# Designing a minibinder for a marine sediment metallopeptidase domain

The target is a metallopeptidase domain-containing protein from a marine sediment metagenome.

Target sequence: MKTIKIGCIDYAVDIVALLEDDERNEIFGQVAYDESKIRILDRLAPQAKIATLWHEVIHAILIEAGFTGDHDEHMVSAIAHGISAVLKNNPKIEIDANNQ

Starting binder: SDEDDYDFPITITRSEEDGKTIYRLRIVDENGEEIVDATLTIDPDGSRELTASQSDEKAEMLKAIAERILRILAAR

Here is the predicted structure of the unmutated complex.
């Protein structure tokens, strides 16, 4: 089982065939804080799985930092896509400030 | 295409200097203005220093995100 450490907590990452919210709508990802688990929908393409994973990781980060109100989903999604693109395609090491 | 489909301009770098490992994460807005600039420095003995700066009222949340992302990447 793959895990991601967020603060002191190791979140288990499960790839699942079926993932729904409480109203039975399909969702791409879920963070279950009480189980220390992140679930990702299996039918997503690999890049979409990575972006969805970071999306849920950002929600977990915010909760750990004490931001327990509504999270701006647009901002979370934009950051998640930005991170996943950078890590997938070529972390921007060549624009590294210490190589200045 | 809408705003969710565009690349978000985030720069993440890792560097080595004088035995220190330096992770830097910068978030910019749609105008190229810096919103967050965060740096995690790891000394040769493993001690860590995290610094971060922010530019506007939403930046406290973005700064918290940046700080934690750096810690996740450094633990890697």
């Amino acid at each position: 089982m793959k895990t991601i450490k967020i603060g002191c907590i190791d979140y288990a990452v499960d790839i699942v065939a079926l993932l729904e919210d409480d109203e039975r709508n399909e969702i791409f990802g879920q963070v279950a804080y009480d189980e220390s688990k992140i679930r990702i929908l299996d039918r997503l393409a690999p890049q979409a799985k990575i972006a969805t994973l970071w999306h849920e990781v950002i929600h977990a980060i915010l909760i750990e930092a004490g931001f327990t109100g509504d999270h701006d989903e647009h901002m979370v999604s934009a950051i998640a896509h930005g991170i996943s693109a950078v890590l997938k395609n070529n972390p921007k090491i060549e624009i590294d400030a210490n190589n200045q | 295409s809408d705003e969710d489909d565009y690349d978000f301009p985030i720069t993440i770098t890792r560097s080595e200097e004088d035995g220190k490992t330096i992770y830097r994460l910068r978030i910019v807005d749609e105008n190229g203005e810096e919103i967050v600039d965060a740096t995690l420095t790891i000394d040769p003995d493993g001690s860590r220093e995290l610094t971060a700066s922010q530019s506007d009222e939403k930046a406290e949340m973005l700064k918290a995100i940046a700080e934690r992302i750096l810690r996740i990447l450094a633990a890697r």

All structures and effects on binding described here come from computation, not from experiment.

1. What happens when the binder changes R to A at position 68 and R to Q at position 76? R68, on the binder's helix, touches target I61 and forms a salt bridge with target E64; R76, in a loop, has no lasting contact. The modelled interface improves, and this candidate becomes the parent, the design that further substitutions build on. A68 still meets I61 and Q76 grazes target I95, so the salt bridge appears dispensable.

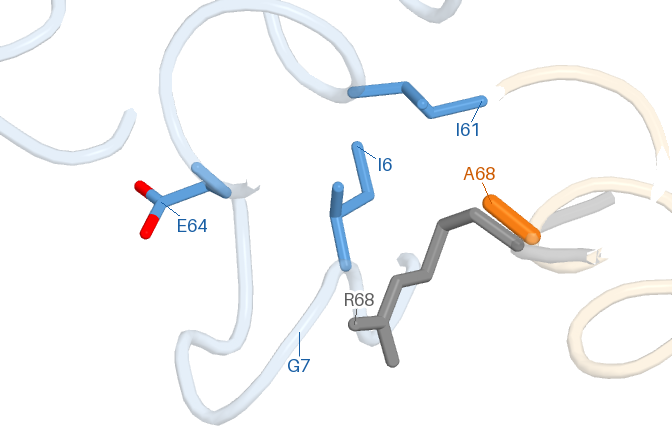
R to A at position 68 near target I61 and E64, with the old side chain gray, the new one orange and target residues blue. Dashes in these pictures mark polar contacts in a single prediction; the text follows the consensus of the predictions, so the two can differ.

2. How does the parent respond to I to S at position 10 and I to R at position 65? I10, on the first strand, touches target I79, while helix residue I65 lies against target I58, L62 and I79. The pair is predicted to weaken binding severely. No reliable binding pose emerges, probably because polar and charged groups suit this hydrophobic surface poorly.

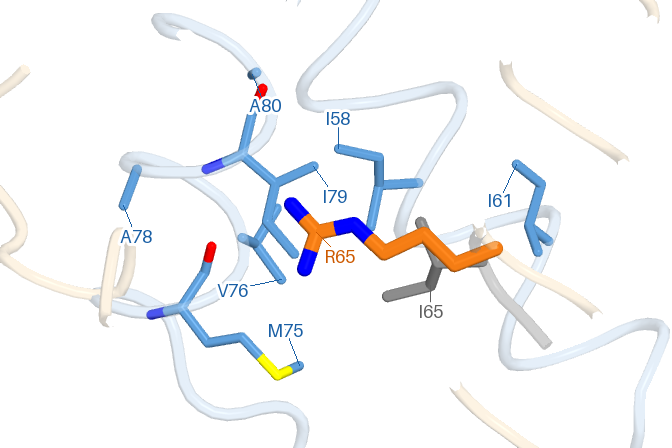
I to R at position 65, overlaid on the parent's pose, with target I58, I61, M75 and I79.

3. What comes of E to L at position 60 and Q to L at position 76? Helix residue E60 rests against target F67, and Q76 brushes target I95. These substitutions are predicted to impair binding. Neither leucine keeps a lasting contact, suggesting that extra hydrophobicity offers little at these edges.

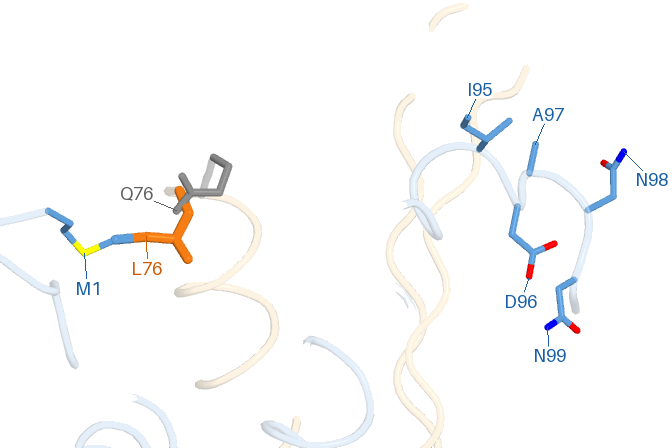
Q to L at position 76, with target M1, I95 and D96.

4. What is the effect of F to L at position 8 with I to P at position 72? Loop residue F8 touches target M75, and helix residue I72 meets target I4 and W54. The modelled interface deteriorates sharply, leaving no dependable pose. Proline lacks the backbone hydrogen-bond donor a helix needs, and leucine covers less surface than phenylalanine, so either could be responsible.

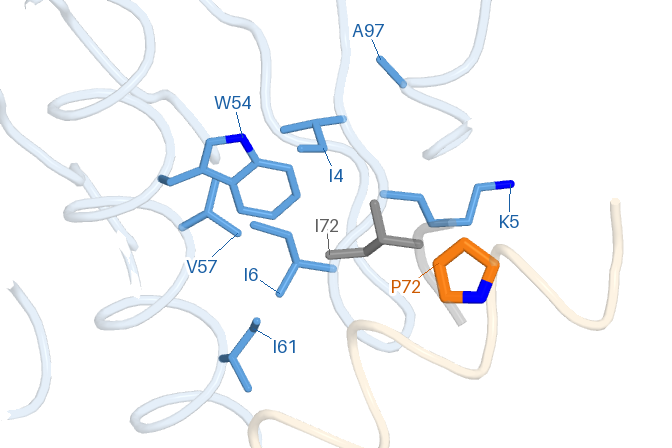
I to P at position 72, with target I4, W54 and V57.

5. How do I to N at position 69 and Q to I at position 76 fare? I69 sits on the helix against target W54 and I83, while Q76 lightly touches target I95. The combination is predicted to be very harmful. The binder's placement becomes uncertain, plausibly because asparagine's amide gives up water without finding hydrogen-bond partners among these nonpolar groups.

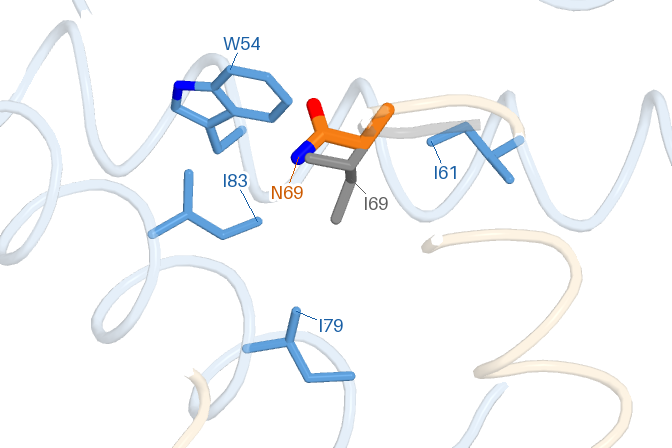
I to N at position 69, overlaid on the parent's pose, with target W54, I61, I79 and I83.

6. What follows from I to L at position 65 and Q to R at position 76? I65 contacts target I58, L62 and I79, and Q76 skims target I95. This candidate is predicted to diminish binding. L65 keeps I58 but trades L62 and I79 for target I61, while the restored R76 makes no lasting contact. Branching may matter at position 65, although the arginine could share the blame.

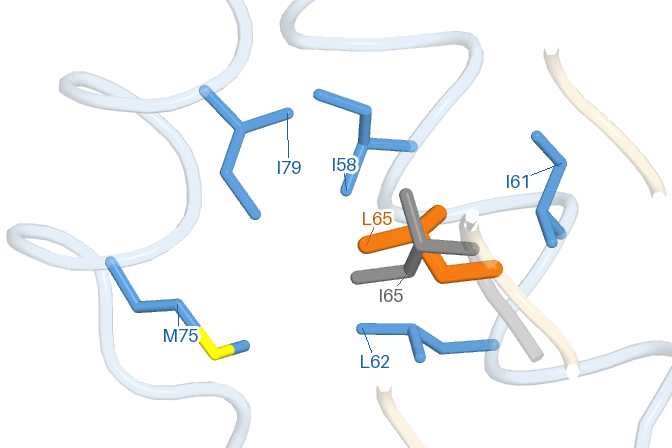
I to L at position 65, with target I58, I61, L62 and I79.

7. What do Y to W at position 6 and I to Q at position 10 do? Loop residue Y6 just reaches target A78, and I10 lies against target I79. Together they are predicted to impair binding greatly, and no trustworthy pose is found. As in candidate 2, a polar residue at position 10 probably matches I79 badly, though the bulkier tryptophan may also interfere.

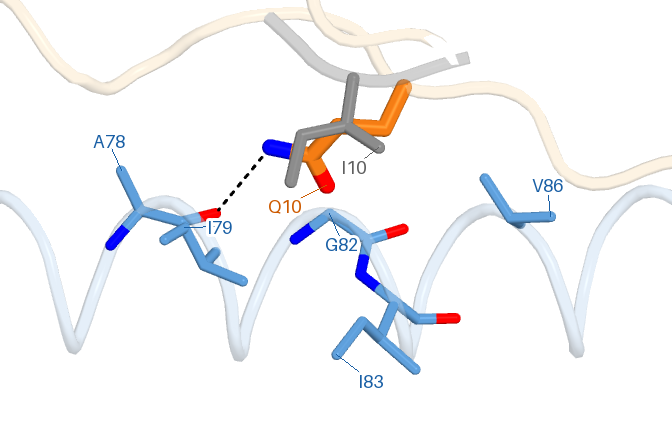
I to Q at position 10, with target A78, I79, G82 and I83.

8. How does the helix respond to I to D at position 65 and A to F at position 68? I65 nestles among target I58, L62 and I79, and A68 touches target I61. The modelled interface deteriorates drastically, with no settled pose. Burying aspartate's charge is likely costly, and a rigid ring may crowd I61.

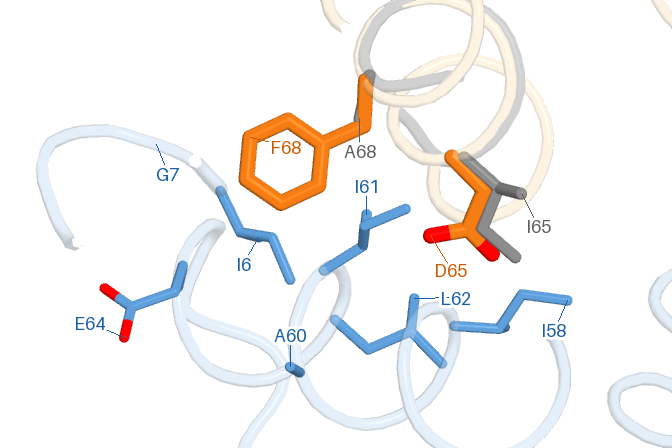
I to D at position 65 and A to F at position 68, overlaid on the parent's pose, with target I58, I61, L62 and E64.

9. What results from E to D at position 3 and I to V at position 10? Loop residue E3 has no regular target partner, whereas I10 touches target I79. The pair is predicted to weaken binding. D3 remains unengaged and V10 still reaches I79, so the contacts offer no clear explanation; the shorter valine may fill the space less fully.

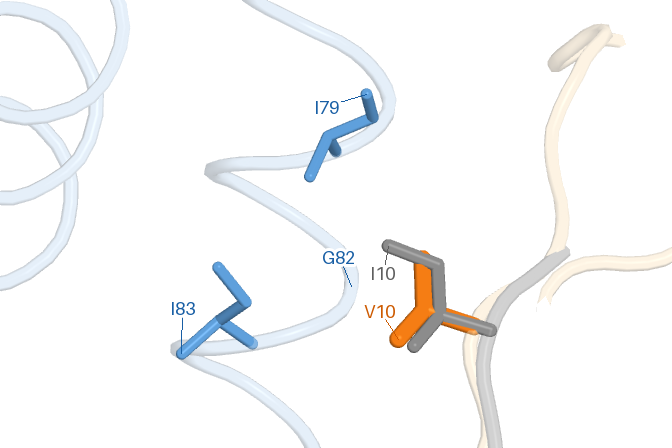
I to V at position 10, with target I79, G82 and I83.

10. What about M to A at position 61 and I to A at position 65? Helix residue M61 touches target L62, F67 and M75, while I65 meets target I58, L62 and I79. These substitutions are predicted to diminish binding greatly. No reliable pose remains, presumably because shortening side chains on successive helical turns leaves a gap over target L62.

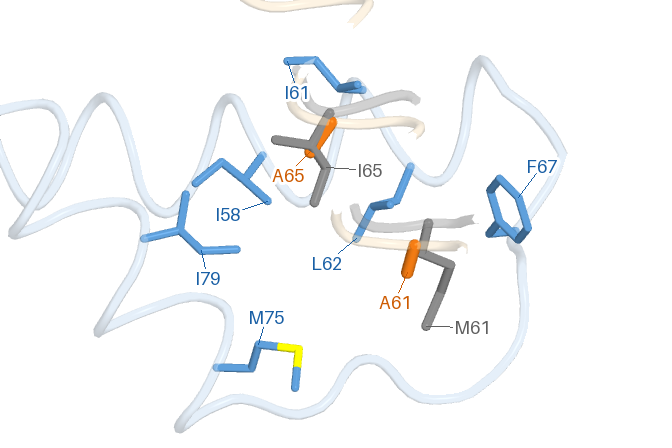
M to A at position 61 and I to A at position 65, with target I58, L62, F67, M75 and I79.

11. How does the design take R to E at position 14 and L to I at position 62? Strand residue R14 touches target I93 and forms a salt bridge with target D96; helix residue L62 covers target M75 and I79. The candidate is predicted to be highly harmful, and its pose is unresolved. Glutamate could repel D96, while isoleucine's branch near the backbone may fit less well than leucine.

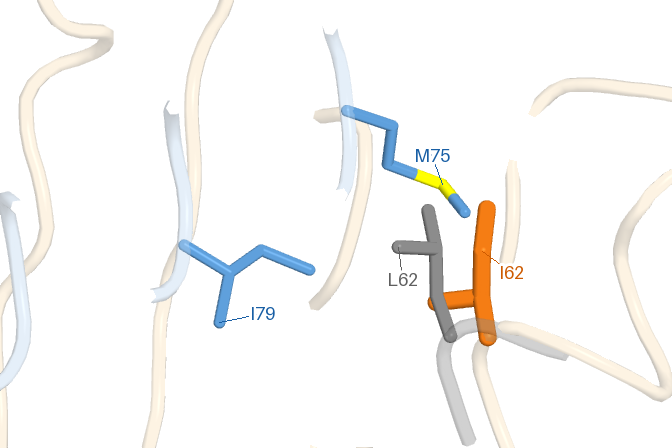
L to I at position 62, with target M75 and I79.

12. What happens with D to G at position 4 and I to V at position 69? Loop residue D4 does not engage the target, and I69 contacts target W54 and I83. The pair is predicted to strengthen binding and is carried forward into a new parent. G4 stays free, V69 keeps both partners, and binder I10 gains contact with target G82. Unlike asparagine, valine remains nonpolar, and its smaller size may let the binder settle closer, though the glycine could contribute.

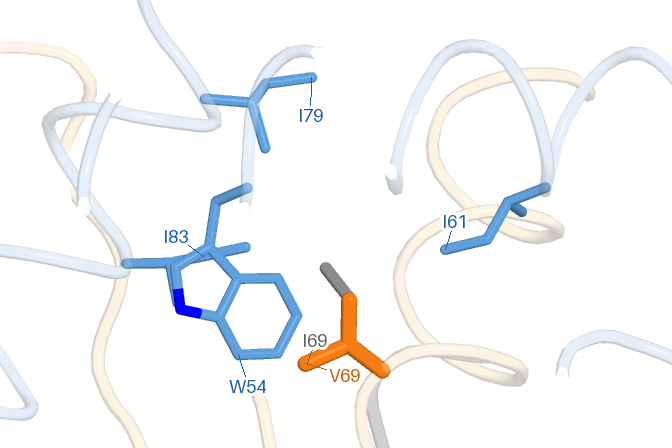
I to V at position 69, with target W54, I61, I79 and I83.

13. What comes of I to E at position 12 and L to F at position 73? Strand residue I12 lies against target V86 and I93, and helix residue L73 against target W54 and L87. The modelled interface deteriorates severely. No convincing pose forms, which could reflect a charge on a hydrophobic patch, an oversized ring beside W54, or both.

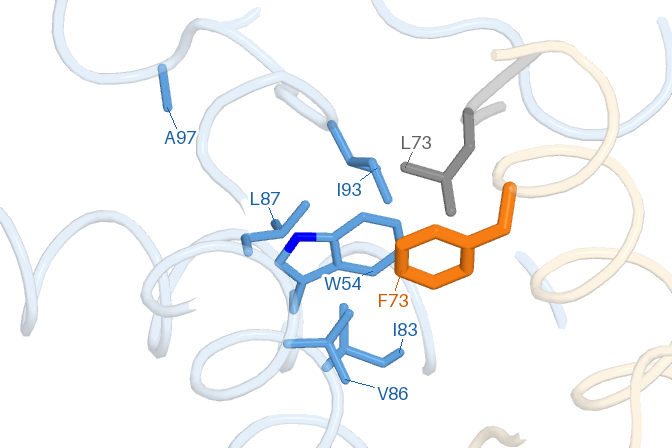
L to F at position 73, with target W54, I83, V86 and L87.

14. How do P to D at position 9 and M to E at position 61 affect the complex? Strand residue P9 has no lasting contact, while M61 now touches target L62 and F67. They are predicted to boost binding, and both enter the parent. D9 stays unengaged, E61 retains methionine's partners, and binder Y6 gains contacts with target D72 and H74, including a hydrogen bond to D72. Glutamate's carbon stem may stand in for methionine, and removing proline may free the nearby loop.

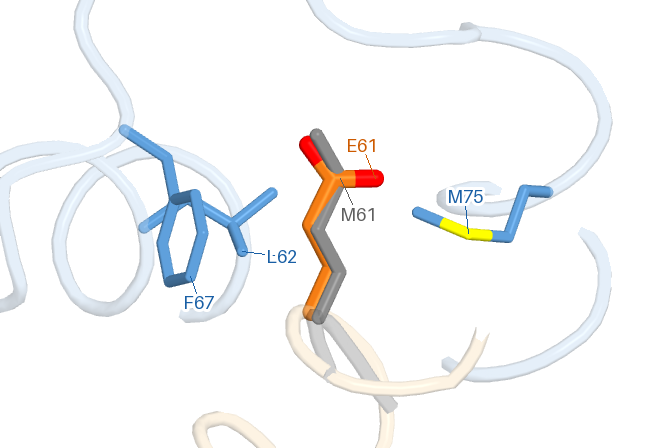
M to E at position 61, with target L62, F67 and M75.

15. What is the effect of E to K at position 17 and L to M at position 25? E17, on the first strand, and L25, on the second, both lack lasting target contacts. The substitutions are predicted to be helpful, so this candidate becomes the parent. K17 makes no contact either, but M25 reaches target I83. Methionine's longer reach is a plausible cause, although the charge reversal is not tested separately.

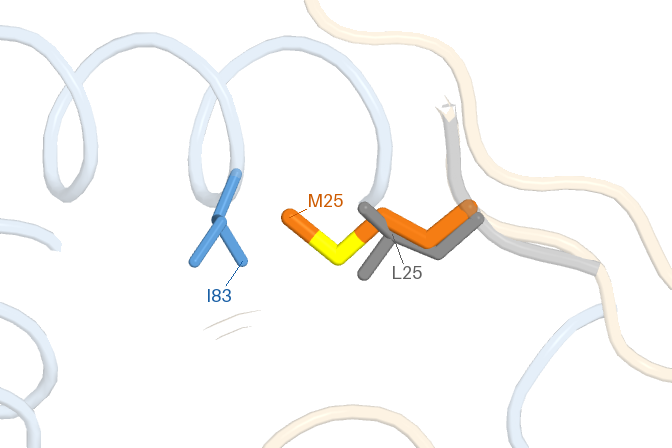
L to M at position 25, with target I83.

16. What follows from R to H at position 14 and I to A at position 65? R14 now touches only target I93, and I65 meets target I58 and L62. The pair is predicted to impair binding severely, with no dependable pose. As in candidate 10, alanine probably leaves a cavity at position 65, and histidine may not replace arginine's long stem.

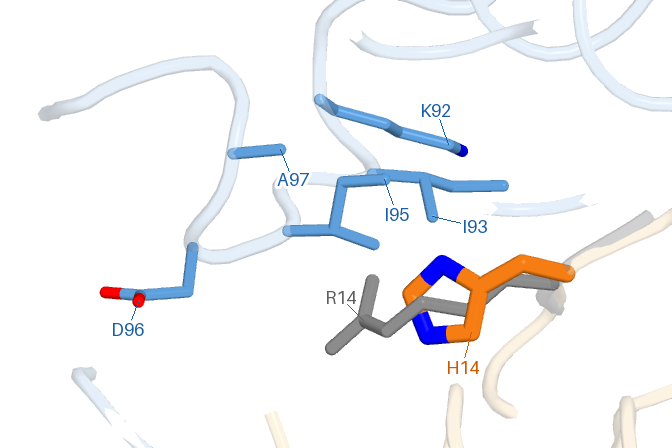
R to H at position 14, with target K92, I93, I95 and D96.

Candidate 15 is the best overall and is predicted to bind far better than the starting design. It carries the substitutions from candidates 1, 12, 14 and 15.

Final binder: SDEGDYDFDITITRSEKDGKTIYRMRIVDENGEEIVDATLTIDPDGSRELTASQSDEKAEELKAIAEAVLRILAAQ

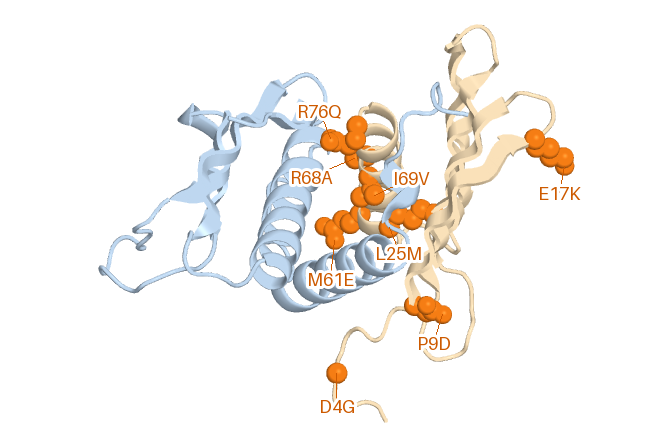
The final complex, with the target pale blue, the binder pale orange and side chains that differ from the start as orange spheres.

The predictions favor a closely fitted hydrophobic core. On the binder's helix, that means L62 against target M75 and I79, I65 against target I58 and L62, a small A68 against target I61, and aliphatic V69, I72 and L73 around target W54. From the binder's loop and strands, F8, I10, I12, M25 and I27 cover the target helix running from M75 to V86.

At the edges, the predictions favor polar side chains with some reach: binder Y6 and Q76 hydrogen-bond to target D72 and K2, respectively, binder E60 and E61 rest against target F67, and binder R14 meets target I93.

They argue against polar or charged residues at binder positions 10, 12, 65 and 69, proline at 72, and aromatic rings at 68 and 73. Even conservative substitutions at 10, 62 and 65 accompany predicted losses. Because every candidate changes a pair of residues, each single-position preference remains an inference.